Nanobody mutations against a Rhizobium DUF982 protein

A glutamine sits on one helix of a Rhizobium DUF982 domain-containing protein, a polar side chain among tyrosines and an isoleucine. This surface was the target for a 120-residue nanobody. All structures and outcomes were computed rather than measured, with each mutation judged by how a structure prediction rated the interface.

Target sequence: MDMWKPPVIIIGTESGAMFTIADSRAAIDFLLMRWTGKLSPAYQTAIYVCGRSIADQKETAAAQEAFLAVLSDAEIAFDFLQ

Starting nanobody: EVQLVESGGGLVQAGGSLRLSCAASGFQMGNYIVTWYRQAPGKEREWVAAIQGMRRFGYADSVKGRFTISRDNSKNTVYLQMNSLKPEDTAVYYCNVAGYTPDDGLIYYWGQGTQVTVSS

Predicted starting complex, target first:
Amino acid sequence: MDMWKPPVIIIGTESGAMFTIADSRAAIDFLLMRWTGKLSPAYQTAIYVCGRSIADQKETAAAQEAFLAVLSDAEIAFDFLQ
Amino acid sequence: EVQLVESGGGLVQAGGSLRLSCAASGFQMGNYIVTWYRQAPGKEREWVAAIQGMRRFGYADSVKGRFTISRDNSKNTVYLQMNSLKPEDTAVYYCNVAGYTPDDGLIYYWGQGTQVTVSS
Repeated sequence: MDMWKPPVIIIGTESGAMFTIADSRAAIDFLLMRWTGKLSPAYQTAIYVCGRSIADQKETAAAQEAFLAVLSDAEIAFDFLQ
Repeated sequence: EVQLVESGGGLVQAGGSLRLSCAASGFQMGNYIVTWYRQAPGKEREWVAAIQGMRRFGYADSVKGRFTISRDNSKNTVYLQMNSLKPEDTAVYYCNVAGYTPDDGLIYYWGQGTQVTVSS
């Protein structure tokens, strides 16, 4: 499992819960199980890029970037751990 | 044997309506993201509308208020209702299904497209 360096922490969820996203699998789980925003091109791109990153065990920087674009598009606050 | 088949395109006058269908066979759309794209000659493909589940959806600004995406799970089909059509809506409309499952990995399928032509 290719870890993101650094991991991302999602801060600005509506529930107030925080989520640590350390790899593409955690990102996909968040998008499928926790995402409550509107669908967008960024959302679909993140599913595709993160899914491909898991299958190929590479392109982790592209996967993280695609995921962060979803958070930015939805104006959800996040930070990097360490 | 996985297929996505778009239908419902055709020629319509400006101001008219069409309903596009995207029917899946060989798999269940379930909770996957189903997206309509369109491409006019000489232009890049444009994201139009998407649906996931029964209540998650999004629309491009150019179609908001005129187009409505919906689904019928019993028919394994997603629809795009297009009202108040304009000549600039003329394009081939494509359906895409995207998702991920632990068992199957990445799900990513395209249909062949259906032509929509809006005349003045």

Numbering is sequential along each chain and follows no antibody scheme. Initially, binder Thr35, Tyr37 and Asn96 hydrogen bonded to that glutamine, target Gln44. CDR2 lay along the target loop around Leu39, and CDR3 reached target Arg25, Ile28 and the stretch from Tyr48 to Ile54. Each mutant was built on, and compared with, the best design so far, termed the incumbent.

In this binder, G53P + Y100L boosted predicted binding. In CDR2, Gly53 had made no lasting contact, whereas proline packed on target Leu32 and Met33. In CDR3, Leu100 kept the tyrosine's contacts with target Ile28 and Ile54, exchanging Gly51 for Arg25. Binder Gln52 also gained hydrogen bonds to the target backbone at Leu31 and Trp35. Added nonpolar packing and a stiffer CDR2 may have helped, but neither mutation was isolated. Both were carried forward.

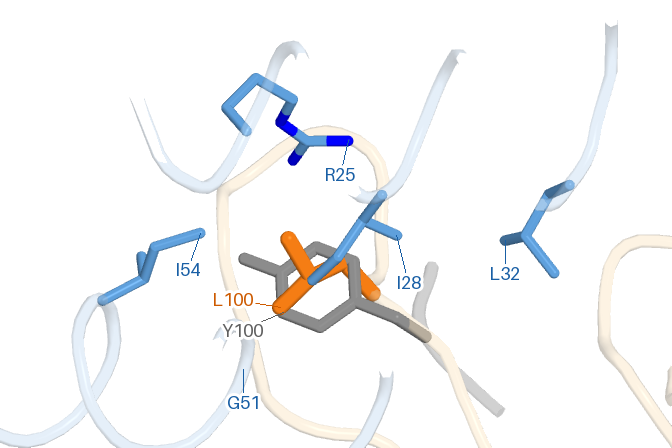
Y100L near target Arg25, Ile28 and Ile54, with the old side chain gray, the new one orange and target residues blue. These views use one predicted model apiece and draw its polar contacts as dashes; the discussion ignores those that don't recur across predictions.

The binder with Y32R was expected to bind less avidly than the incumbent. Both tyrosine and arginine at this CDR1 position only grazed target Leu32, so the contacts did not explain the decline. The mutation was discarded.

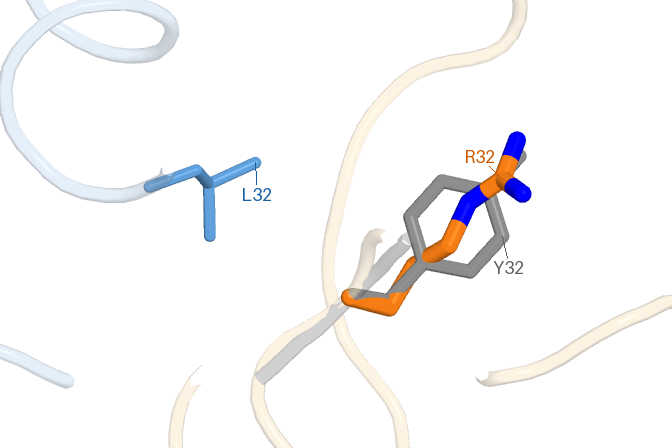
Y32R beside target Leu32.

Given Y108F, the binder was predicted to bind far worse, and the mutant was dropped. Tyr108 in CDR3 had packed on target Tyr48, but with phenylalanine no reliable binding arrangement emerged. The missing hydroxyl had made no identified bond to the target, leaving the cause unclear.

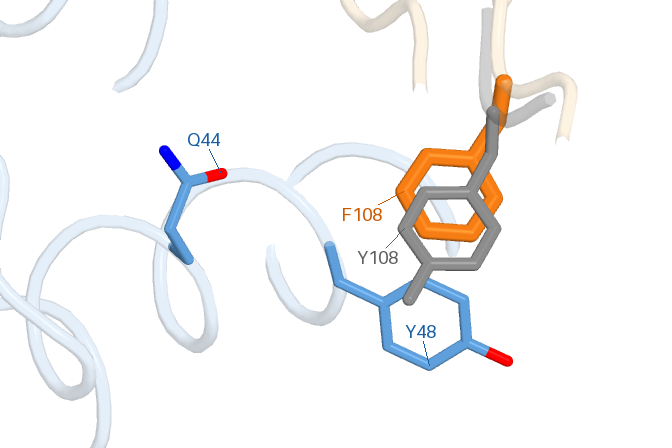
Y108F with target Gln44 and Tyr48.

I33L was a probable improvement in the model and was adopted. The CDR1 isoleucine had packed on target Leu32, Tyr43 and Ile47; leucine kept the latter two and reached Gln44 instead of Leu32. Binder Tyr37 gained a hydrogen bond and packing with target Gln44, while binder Thr35 lost its bond there. Moving the side-chain branch outward may have improved the fit against this helix.

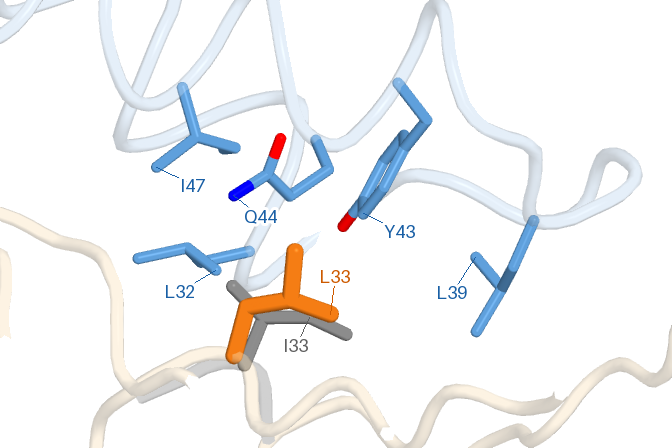
I33L near target Leu32, Tyr43, Gln44 and Ile47.

Per the model, binding after N96G moved sharply downward. Asn96 in CDR3 had hydrogen bonded to target Gln44, and glycine made no persistent contact. The nanobody shifted, with binder Trp47 and Ala50 leaving target Leu39. The amide pairing plausibly helped hold the binder in register, and Asn96 was retained.

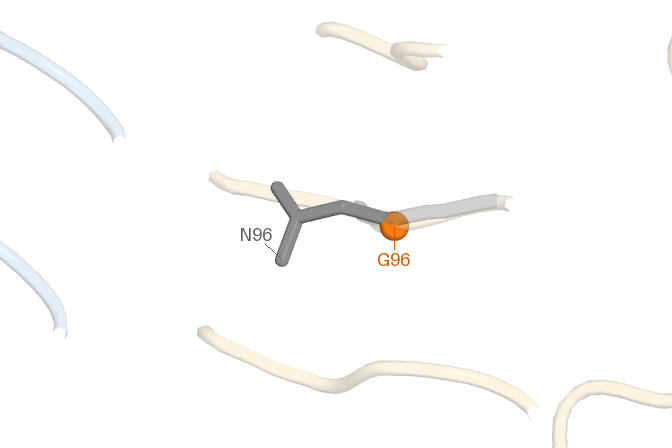
N96G with the old binder laid onto the new pose, where no target residue is near enough to be drawn.

The predicted interaction between the target and the L33D variant suffered severely. Leucine had rested on target Tyr43, Gln44 and Ile47, whereas aspartate yielded no dependable model of the complex. A carboxylate would be costly to bury on this largely nonpolar patch, which may account for the result. Leucine stayed.

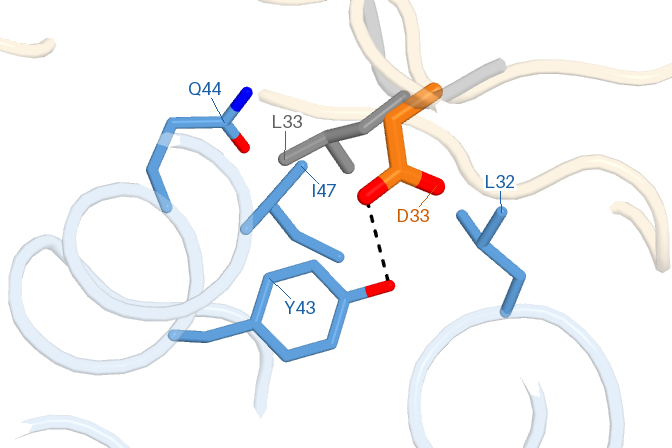
L33D with target Tyr43, Gln44 and Ile47.

N31V + D103E did not appreciably alter predicted binding. Before and after, binder position 31 in CDR1 only brushed target Leu32, and position 103 in CDR3 only brushed target Arg25. Both sites appeared peripheral, and the loss of binder Gln52's bond to the target Leu31 backbone had no evident net cost. The incumbent was unchanged.

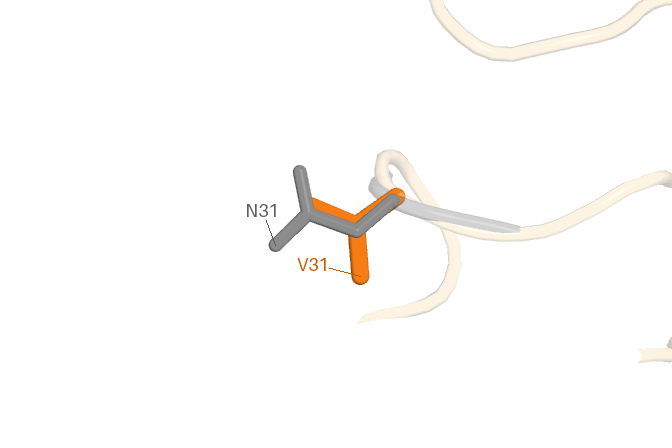
N31V, with no target residue close enough to be drawn.

The L33Y + R56A mutant was expected to bind less avidly than the incumbent and was not kept. Tyrosine preserved the leucine's contacts, added target Leu39 and hydrogen bonded to the target Ser40 backbone. In CDR2, Arg56 had packed on target Thr36 and bonded to its backbone, while alanine merely skimmed target Leu39. Either the added bulk or the lost arginine contacts could have been responsible.

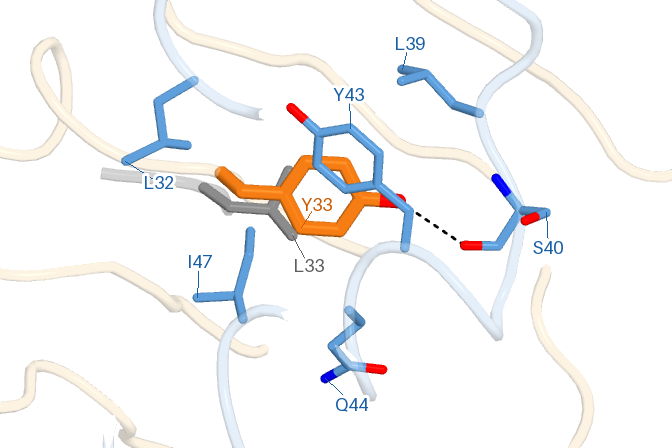
L33Y near target Leu39, Ser40, Tyr43, Gln44 and Ile47.

When Y108F was introduced into the Leu33-bearing incumbent, the binder was predicted to bind about as well as before. Phenylalanine packed on target Tyr48 just as tyrosine had, suggesting that the ring sufficed here. The earlier failure on the Ile33 background was thus context dependent or a prediction artifact, and did not establish a need for the hydroxyl. Tyr108 remained.

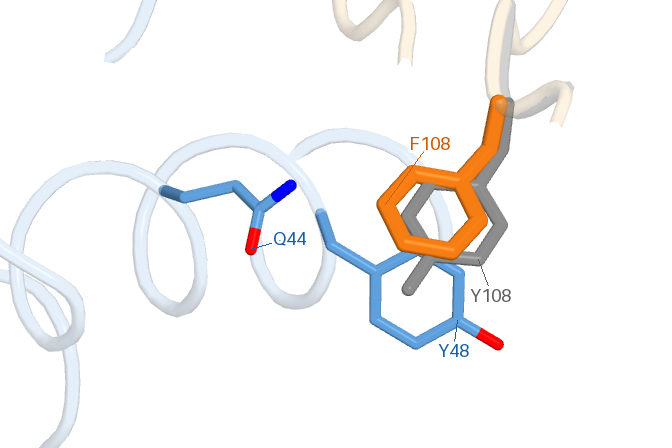
Y108F beside target Gln44 and Tyr48.

L33Y alone was a probable impairment in the model and was rejected. Tyrosine again added target Leu39 and the Ser40 backbone to the leucine's contacts, while binder Leu100 again lost target Gly51. The decline therefore did not require R56A. Despite touching more of the target, the ring may have been too bulky for the neighboring loops to settle well.

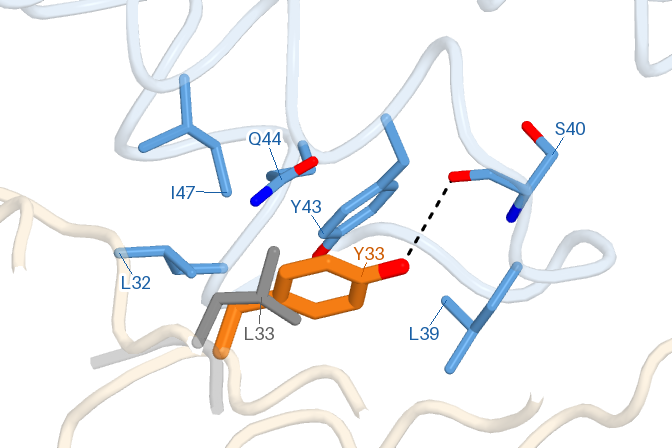
L33Y with target Leu39, Ser40, Tyr43, Gln44 and Ile47.

Computed binding after Q52R moved downward. Gln52 in CDR2 had packed on target Leu39 and hydrogen bonded to Tyr43 and the Leu31 and Trp35 backbones. Arginine added packing and a backbone bond with target Leu32 but lost the Tyr43 bond. Binder Pro53 also left target Leu32, and binder Arg56 lost its bond to target Thr36. The longer, charged side chain may have crowded its neighbors, and it was discarded.

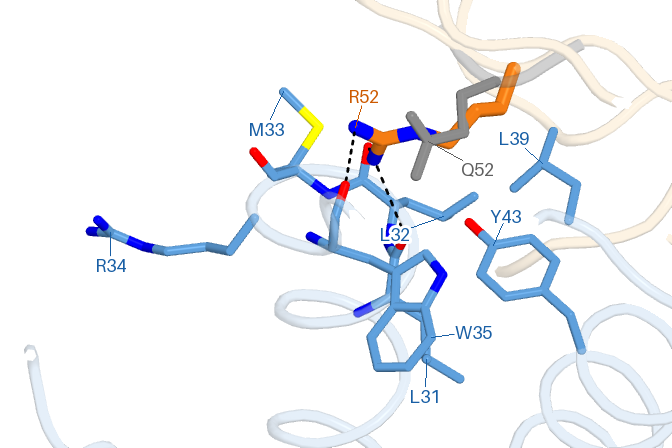
Q52R among target Leu31, Leu32, Trp35, Leu39 and Tyr43.

The modelled interaction with the D104G variant suffered. Asp104 in CDR3 had formed a salt bridge with target Arg25 and packed on Ile54, whereas glycine made only glancing contact with these residues and Ala55. Loss of the charge pair, perhaps with a looser loop, was the likely cause. Aspartate was retained.

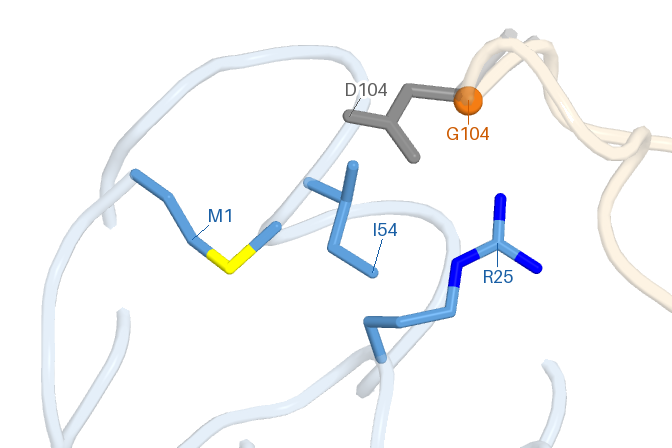
D104G near target Arg25 and Ile54.

A98L boosted predicted binding and joined the incumbent. Alanine in CDR3 had scarcely reached target Ile47, but leucine packed on Gln44, Ile47 and Tyr48, apparently filling vacant space along the helix. Binder Thr35 regained packing and a hydrogen bond with target Gln44, although binder Ala50 and Leu100 lost contact with target Leu39 and Gly51, respectively.

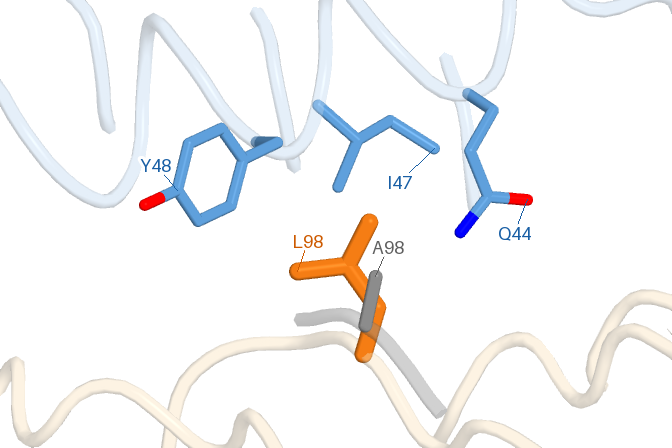
A98L against target Gln44, Ile47 and Tyr48.

The binder with F57L + L98Y was expected to bind less avidly and was set aside. Phe57 in CDR2 had lightly touched target Leu39, and leucine there made no sustained contact. Tyr98 gave up target Gln44 and Tyr48, instead packing on Leu32 and Ile47 and bonding to the Ile47 backbone. Binder Leu33 and Thr35 also lost target Gln44. An oversized ring may have disturbed this cluster, though F57L could have contributed.

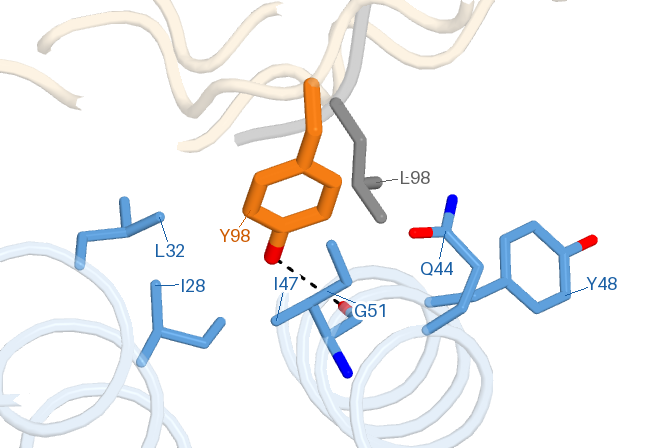
L98Y near target Leu32, Gln44, Ile47 and Tyr48.

Given T35D + N96Q, the binder was predicted to bind far worse, and neither mutation was kept. Thr35 in CDR1 and Asn96 had both hydrogen bonded to target Gln44. Aspartate barely reached it, glutamine made no stable contact, and the nanobody shifted position. As with N96G, the result suggested that these bonds set the docking geometry, although the two mutations could not be separated.

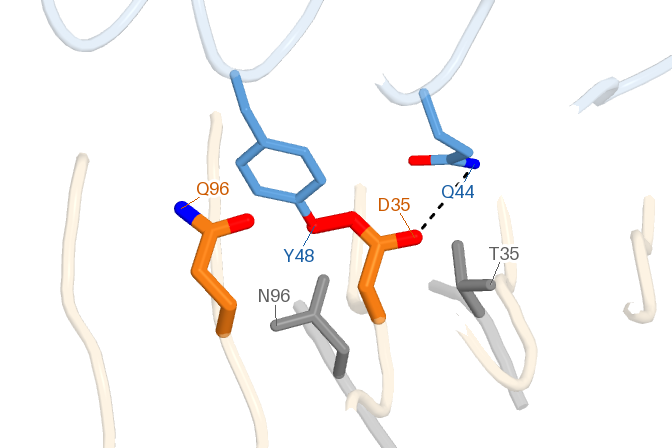
T35D + N96Q with target Gln44 and Tyr48.

Q52N + D103G was a probable improvement in the model, and both mutations were kept. Asn52 preserved packing on target Leu39 and the bond to Tyr43, while giving up the Leu31 backbone bond. Binder Ala50 regained packing on target Leu39, and binder Phe57 formed a backbone-to-backbone bond with it. Position 103 remained at the margin of target Arg25. The shorter amide may have let CDR2 sit closer, but an effect of glycine on CDR3 could not be excluded.

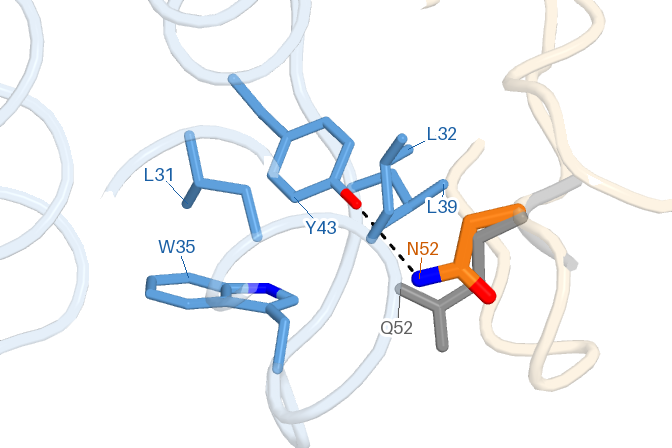
Q52N near target Leu31, Leu39 and Tyr43.

The best design overall carried I33L + Q52N + G53P + A98L + Y100L + D103G. Its interface was confidently modelled, and it was predicted to bind far better than the starting nanobody.

Final nanobody: EVQLVESGGGLVQAGGSLRLSCAASGFQMGNYLVTWYRQAPGKEREWVAAINPMRRFGYADSVKGRFTISRDNSKNTVYLQMNSLKPEDTAVYYCNVLGLTPGDGLIYYWGQGTQVTVSS

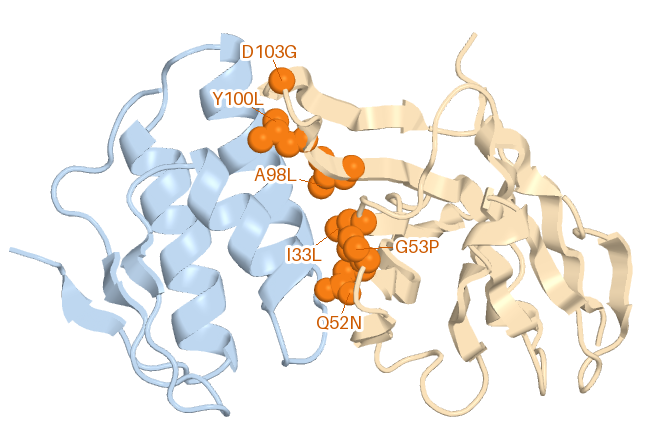
The final complex, with the target pale blue, the binder pale orange and side chains that differ from the start as orange spheres.

The predictions favored short, neutral hydrogen-bonding partners for target Gln44, namely binder Thr35 and Asn96, flanked by leucines at binder positions 33 and 98 covering target Tyr43, Ile47 and Tyr48. An aromatic ring at binder 108 also lay on target Tyr48. On the CDR2 side, they favored an amide at binder 52 bonded to target Tyr43, with binder Trp47, Ala50 and Phe57 meeting target Leu39. Target Arg25 was best served by keeping an acid at binder 104. Binder Pro53 on target Leu32 and Met33, and Leu100 on target Ile28 and Ile54, were supported only as a pair. The predictions disfavored aspartate or tyrosine at binder 33, arginine at 32 or 52, glycine at 96 or 104 and, less certainly, tyrosine at 98. Close fit and preserved bonds to target Gln44 appeared to matter more than additional contacts from larger side chains.